# A nanobody against a loop surface of phosphatidylethanolamine-binding protein

A surface made of loops poses a mixed chemical problem. At this site on a bacterial phosphatidylethanolamine-binding protein, nonpolar proline rings lie among charged side chains and exposed backbone groups. A binder has to cover the nonpolar parts while replacing the hydrogen bonds that any buried polar group would have made with water.

Target sequence: MTTSAFTDGGEIPQKYTQAVQSPVSPKLEWTNVPDGTVTFVLNMLDPDTALQRKTDTVVHWVAFNIPGTAHELPENVPPNAQLPDGTVQIKNQGGVVGFRGPGAPAIGPNHHYTWELYALDTKLDLGPDATRADVLKAIDGHILGKAVLMGRFKRP

Starting nanobody (VHH) sequence: QVQLVESGGGVVQPGRSLRLSCAASGFTSSNSSSGWYRQAPGKQRELVASISDSDGKTNYADSVKGRFTISRDNSKNTMYLQMNSLKPEDTAVYYCAKMWTSGGRYSMYWGQGTQVTVSS

This is the structural model for those sequences.
């Protein structure tokens, strides 16, 4: 999985981050889709954060039932729980549907924002009220492939 | 410029039918999906039915499966929602929407909405 917005491990442009007022999701692209793929799941997280006394991390973006025929998510995925192509998005850590841009503070290290893409052999029978834990439990045993993209950010 | 205009809403009794129309103009034939959404007073806007402009695949909300049918007439650039066996809980403003890609970027366009009221 790649993006035209930055190189893997590279710096995320401010356009896609909380450094601007209305950040948009970056364009994501992928190839080598496994045979039998029915849907994809996208899970964006910040591994540099830890919720108090837990291994869980900030929910930046979870989208599921992305059509298995897709080879991309274009820039600026709409903030709707249900998209016309069958994609479902849950609420992020801010309580808003869809993409939550990187928000790392200006002081300290860059955070390593990570997009995980899963190719699945099934459609998930979940709605937009599902949690990330519900989604991750539902994909267990259905994963045909995985791709990862990482970008770095901290506030200027 | 994309414009979407809904029509066909009204007041009907439970069990009756309505057909909504969405006339579209100013869009290009690119990889896109179209859909009908509805919003009842005090509720969030929800997807009712959708159709892919490229392969014609359809999706329906569970609450309308078997009762509603989405379709297209490409010669008229018009999308339809046939609503059969209407129930009071189908009362809402219905919006047509189009999601498409241009220049590697999503755009989402909405109509102004048409009121559907189902009352006994």
């Amino acid at each position: 999985m790649t993006t035209s917005a930055f190189t893997d491990g590279g710096e995320i442009p401010q356009k896609y981050t909380q450094a601007v007022q209305s950040p948009v999701s970056p364009k994501l692209e992928w190839t080598n889709v496994p045979d039998g793929t029915v849907t994809f799941v996208l899970n964006m997280l910040d591994p540099d954060t830890a919720l108090q006394r837990k291994t869980d991390t900030v929910v930046h973006w979870v989208a599921f039932n992305i059509p298995g025929t897709a080879h991309e998510l274009p820039e600026n995925v709409p903030p709707n729980a249900q998209l016309p192509d069958g994609t479902v998005q849950i609420k992020n850590q801010g309580g808003v549907v869809g993409f939550r841009g990187p928000g790392a503070p200006a002081i300290g290290p860059n955070h390593h924002y990570t997009w995980e893409l899963y190719a699945l052999d099934t459609k998930l029978d979940l709605g937009p009220d599902a949690t990330r834990a519900d989604v991750l439990k539902a994909i267990d045993g259905h994963i045909l492939g995985k791709a990862v993209l990482m970008g770095r950010f901290k506030r200027p | 410029q994309v414009q979407l205009v809904e029509s066909g809403g009204g007041v009907v009794q439970p069990g009756r039918s309505l057909r909504l129309s969405c006339a579209a103009s100013g869009f290009t034939s690119s990889n896109s999906s179209s859909g009908w959404y509805r919003q009842a007073p005090g509720k969030q806007r929800e997807l009712v039915a959708s159709i892919s402009d490229s392969d014609g695949k359809t999706n329906y909300a569970d609450s309308v499966k078997g009762r509603f049918t989405i379709s297209r007439d490409n010669s008229k650039n018009t999308m339809y929602l046939q609503m059969n066996s209407l129930k009071p809980e189908d009362t809402a403003v219905y919006y047509c929407a189009k999601m498409w890609t241009s220049g590697g970027r999503y755009s989402m366009y909405w109509g102004q909405g048409t009121q559907v009221t189902v009352s006994s």

All structures and binding outcomes described here were computed, not measured. Residues are numbered sequentially along each chain, without an antibody numbering scheme. Every mutation was in the nanobody and was made on the best design so far, called the parent.

## 1. N59S and Y106H

In the starting design, N59 in CDR2 only grazed target K123. Y106 in CDR3 lay against target P74, N76, V77 and P78, with its backbone hydrogen-bonded to E75 and N76. The design carrying N59S and Y106H ranked worse and was set aside.

No reliable binding geometry emerged. The smaller, more polar histidine may have covered the target loop less well, although N59S could also have contributed.

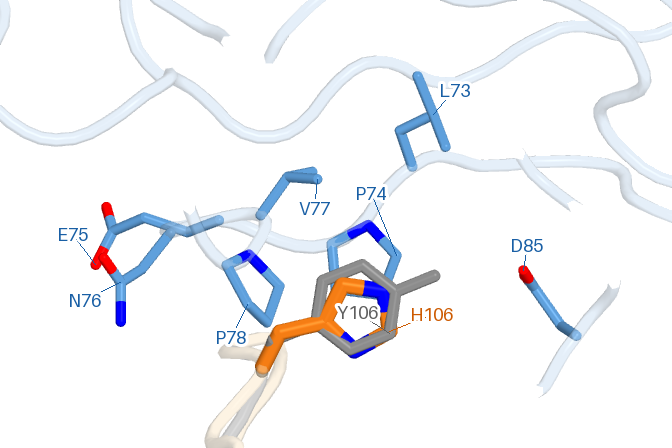
Y106H beside target residues L73 to P78 and D85, with the old side chain in gray, the new one in orange and the target in blue. Throughout, dashed lines are the polar contacts of just the one model drawn; the text follows the consensus of the predictions, so the two can differ.

## 2. R105E

R105E reversed the charge of a CDR3 arginine that rested against target E75 and formed a salt bridge with it, while also lying near the positive K15. Predicted affinity decreased sharply.

The complex could not be modelled with confidence. Glutamate might have suited K15, but losing the salt bridge and facing E75 with a like charge probably mattered more.

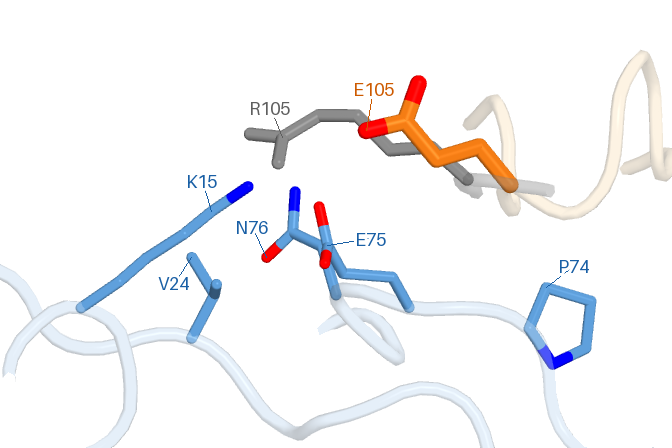
R105E with target K15, V24, P74, E75 and N76.

## 3. R105G

R105G removed the same side chain altogether, and with it both the pairing with target E75 and the positive charge near K15. The calculation strongly disfavored this design.

Its placement on the target was uncertain. Since glycine adds no negative charge, the result suggested that arginine itself was contributing, though extra loop flexibility may also have been costly.

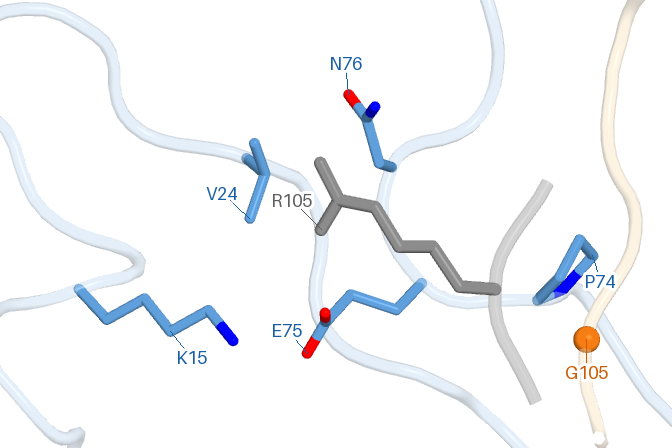
R105G with target K15, V24, P74, E75 and N76.

## 4. S33W

S33W put a large aromatic side chain in place of a CDR1 serine that touched target P84 and D85. Predicted affinity increased greatly, and this design became the parent.

W33 met the same target residues, probably over a broader area, since a flat indole is a good partner for a proline ring. Elsewhere in the nanobody, L47 gained contact with target P84, N59 gained a hydrogen bond to the P84 backbone, and M99 lost contact with D85.

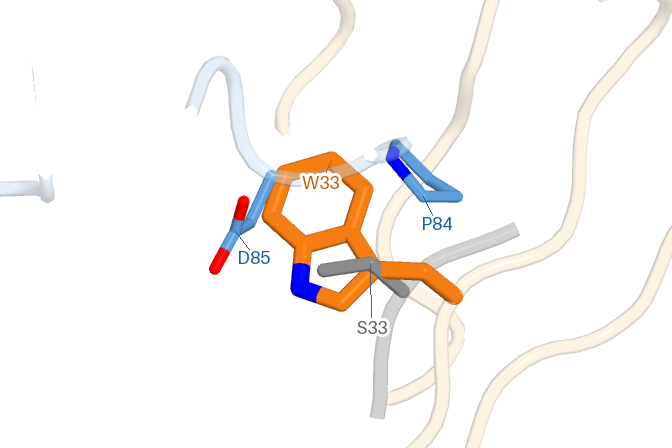
S33W with target P84 and D85.

## 5. M99L and T101Q

M99L and T101Q both lay in CDR3, where M99 had touched target P78, L83 and P84, and T101 had touched P74. The pair was computed to be favorable and was carried forward.

Q101 stayed against P74 and added a hydrogen bond to target E72. L99 kept P78 and P84 but lost L83, and nanobody L47 lost its contact with P84. The longer reach of glutamine offered a plausible explanation, but neither mutation was tested alone.

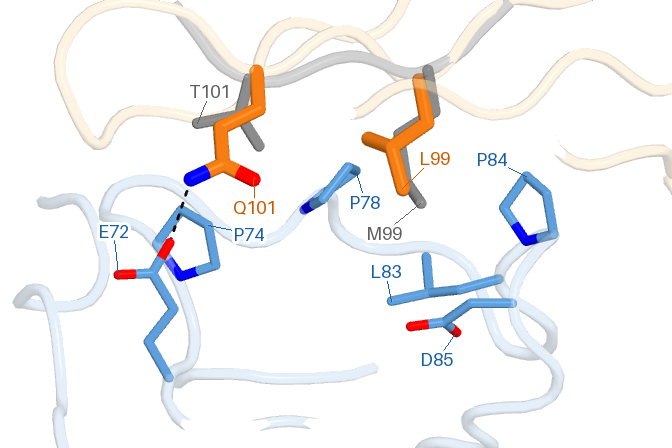
M99L and T101Q with target E72, P74, P78, L83, P84 and D85.

## 6. S50T and R105A

S50T added a methyl group to a CDR2 serine that touched target P84 and hydrogen-bonded to its backbone. R105A shortened the arginine, which now contacted target N76 as well as E75. The design ranked far worse than the parent.

It gave no dependable model of the complex. Loss of the salt bridge could have accounted for the result, leaving the effect of threonine unknown.

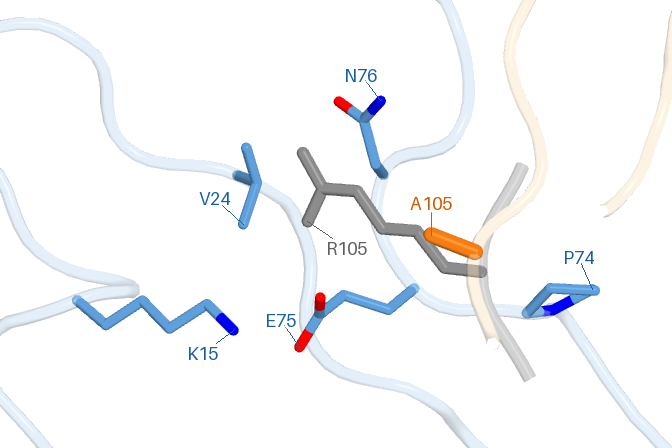
R105A laid onto the parent's pose, with target K15, V24, P74, E75 and N76.

## 7. L99F and G104A

L99F enlarged the side chain lying against target P78 and P84. G104A altered a CDR3 glycine whose backbone was hydrogen-bonded to that of target E75. Together they were predicted to be highly deleterious.

The new contacts could not be assigned. Phenylalanine may have crowded the prolines, or alanine may have resisted a backbone conformation that glycine adopts easily.

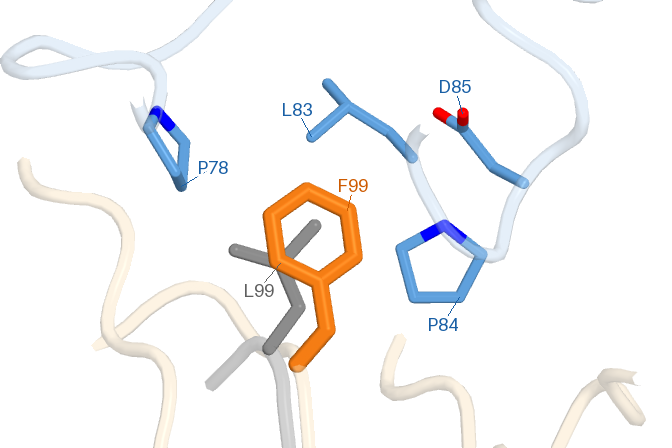
L99F with target P78, L83, P84 and D85.

## 8. S50N and R105Y

S50N changed the serine bonded to the target P84 backbone, while R105Y replaced the salt-bridge partner of target E75. A large decrease in predicted affinity followed.

The binding mode was unresolved. Tyrosine offers bulk but no positive charge, so the result fit a need for the salt bridge, although asparagine might also have been a poor match for P84.

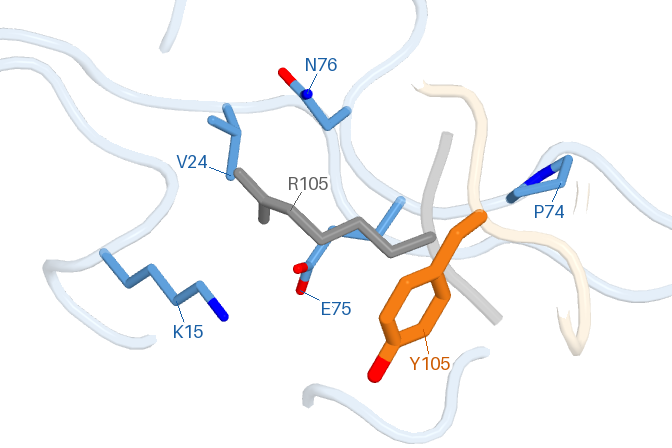
R105Y laid onto the parent's pose, with target K15, V24, P74, E75 and N76.

## 9. W33A and R105S

W33A removed the indole from target P84 and D85, and R105S removed the arginine from E75 and N76. This combination was computed to be very unfavorable.

A33 still touched P84 and D85. S105 touched E75 and hydrogen-bonded to its backbone, but the salt bridge was gone, as was the bond from nanobody N59 to P84. Nanobody Y37 and L99 gained contact with target P84 and L83, respectively. The small side chains thus reached much the same places, presumably with less buried surface and no charge pairing.

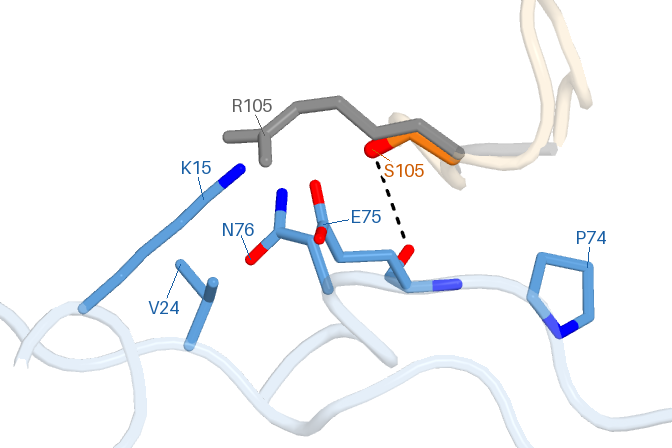
R105S with target K15, V24, P74, E75 and N76.

## 10. Q101R and Y106E

Q101R replaced the glutamine that bonded to target E72 and touched P74. Y106E replaced the ring covering target P74, V77 and P78. The design was heavily disfavored by the calculation.

No trustworthy pose was found. Arginine could in principle have paired with E72, but a carboxylate is costly to bury against proline and valine. Y106E was therefore the likelier cause, though the two effects were not separated.

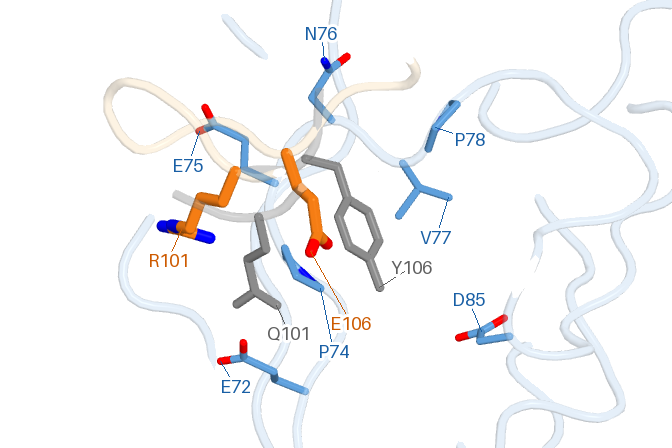
Y106E and Q101R laid onto the parent's pose, with target E72, P74 to P78 and D85.

## 11. S102R

S102R introduced a positive charge at a CDR3 position with no persistent target contact. It was predicted to be about neutral, and the parent was retained.

R102 did not engage the target either. It probably faced solvent, where a long, charged side chain is easily accommodated.

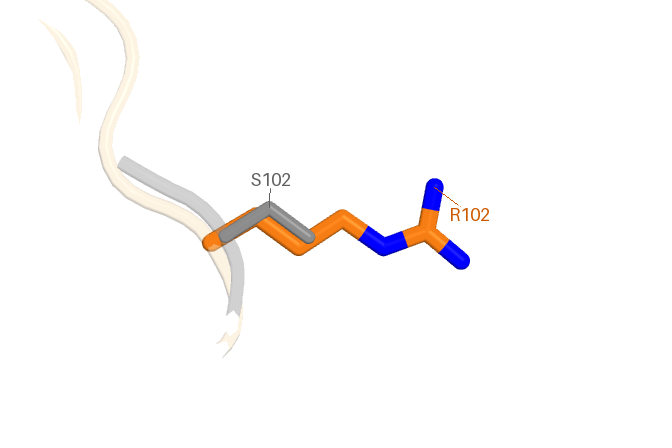
S102R, with no target residue close enough to be drawn.

## 12. S52N and W100E

S52N in CDR2 and W100E in CDR3 changed residues that made no consistent contact with the target. The design ranked better and became the parent.

Neither N52 nor E100 formed a lasting contact, so the interface did not explain the gain. An effect on loop conformation was possible, from either mutation or both.

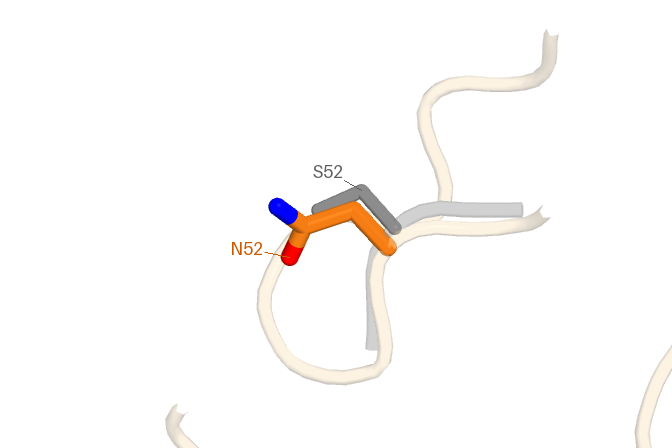
S52N, with no target residue close enough to be drawn.

## 13. S50R and G104P

S50R and G104P altered residues that hydrogen-bonded to the target backbone, at P84 and E75 respectively. Predicted affinity decreased steeply.

The nanobody could not be placed reliably. Arginine may have been too long for the space beside P84. Proline, which lacks an amide hydrogen and restricts the backbone, may have disrupted the pairing with E75.

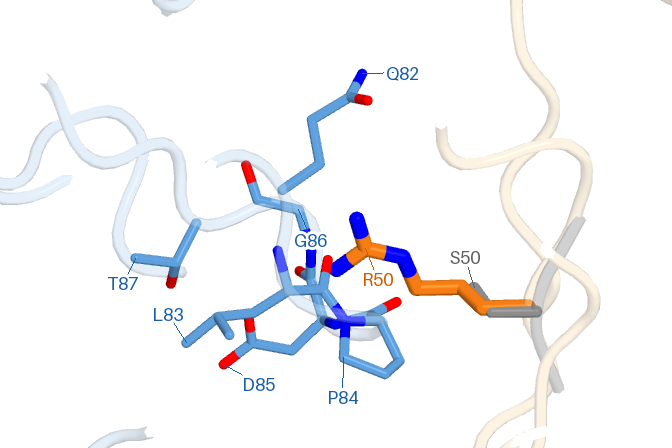
S50R laid onto the parent's pose, with target residues Q82 to T87.

## 14. S50P and L99K

S50P removed the hydroxyl beside target P84, and L99K put a charge where leucine had met P78 and P84. The pair was predicted to be strongly deleterious.

With no settled model, the cause remained open. Proline cannot make serine's side-chain hydrogen bond and may have distorted the strand, while lysine would be expected to lose hydration against the target's prolines.

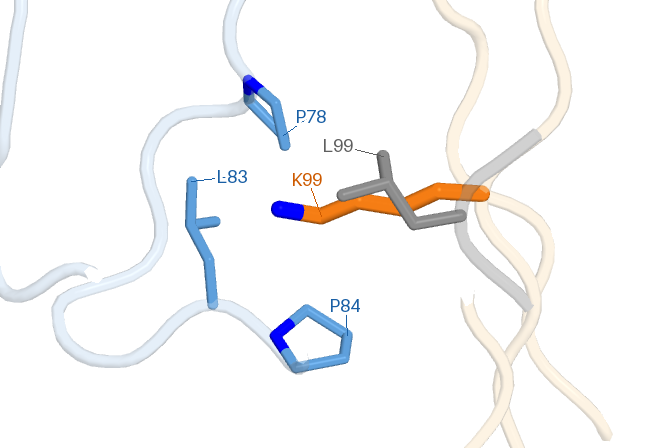
L99K laid onto the parent's pose, with target P78, L83 and P84.

## 15. W33S

W33S restored the starting serine in place of the tryptophan lying against target P84 and D85. The reversion ranked far worse than the parent.

S33 touched only P84, and nanobody N59 lost its hydrogen bond to the P84 backbone. New contacts from L99 to target L83 and from M108 to P84 did not compensate. That bond had appeared with tryptophan and vanished in both designs that removed it, suggesting that the indole helped seat its neighbors as well as covering the proline.

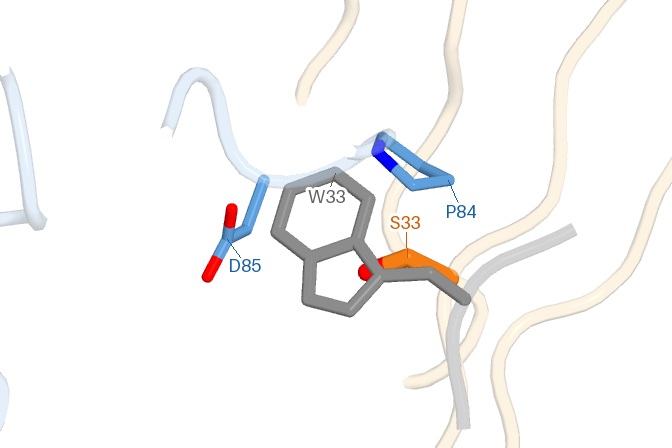
W33S with target P84 and D85.

## 16. Y106T

Y106T placed a short, polar side chain where tyrosine had spanned target P74, V77 and P78. It was computed to be highly unfavorable and was not kept.

T106 preserved the backbone hydrogen bonds to E75 and N76 and added side-chain bonds to their backbones, while nanobody M108 gained contact with P84. However, T106 lay against P74 alone, having lost V77 and P78. The added hydrogen bonds apparently could not replace the ring's nonpolar coverage.

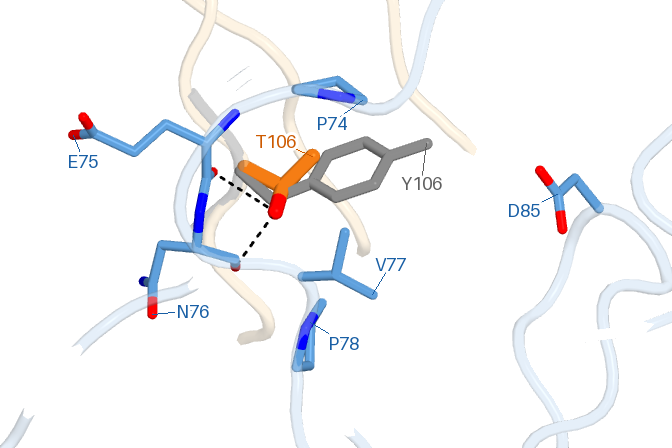
Y106T with target P74 to P78 and D85.

## The resulting nanobody

Design 12 was the best overall, carrying S33W, S52N, M99L, W100E and T101Q. It ranked far better than the starting nanobody, and its interface was predicted with confidence.

Final sequence: QVQLVESGGGVVQPGRSLRLSCAASGFTSSNSWSGWYRQAPGKQRELVASINDSDGKTNYADSVKGRFTISRDNSKNTMYLQMNSLKPEDTAVYYCAKLEQSGGRYSMYWGQGTQVTVSS

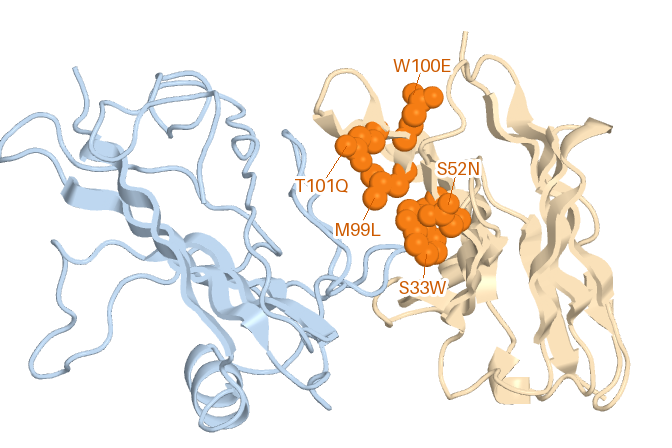
The final complex, with the target in pale blue, the nanobody in pale orange and the side chains that differ from the start as orange spheres.

## What the predictions favor at this site

The predictions favored broad aromatic side chains over the target's prolines: W33 against P84 and D85, and Y106 across P74, V77 and P78. They also favored R105 paired with target E75, despite the nearby K15. Single mutations supported all three choices.

The evidence elsewhere came from paired mutations and was less direct. It pointed to a medium-sized aliphatic residue at nanobody position 99, glutamine at 101 reaching target E72, and the small S50 and G104 bonding to the target backbone. In the final model, framework residues Y37 and L47 also held target Q82, N59 bonded to the P84 backbone, and M108 touched P78, though none of these was tested alone. N52 and E100 were favored together for reasons the contacts did not reveal.

The calculations argued most clearly against shrinking either aromatic residue or removing the positive charge at 105. More tentatively, they argued against replacing S50 or G104, placing an aromatic ring at 99, or putting a charge against the prolines at 99 or 106.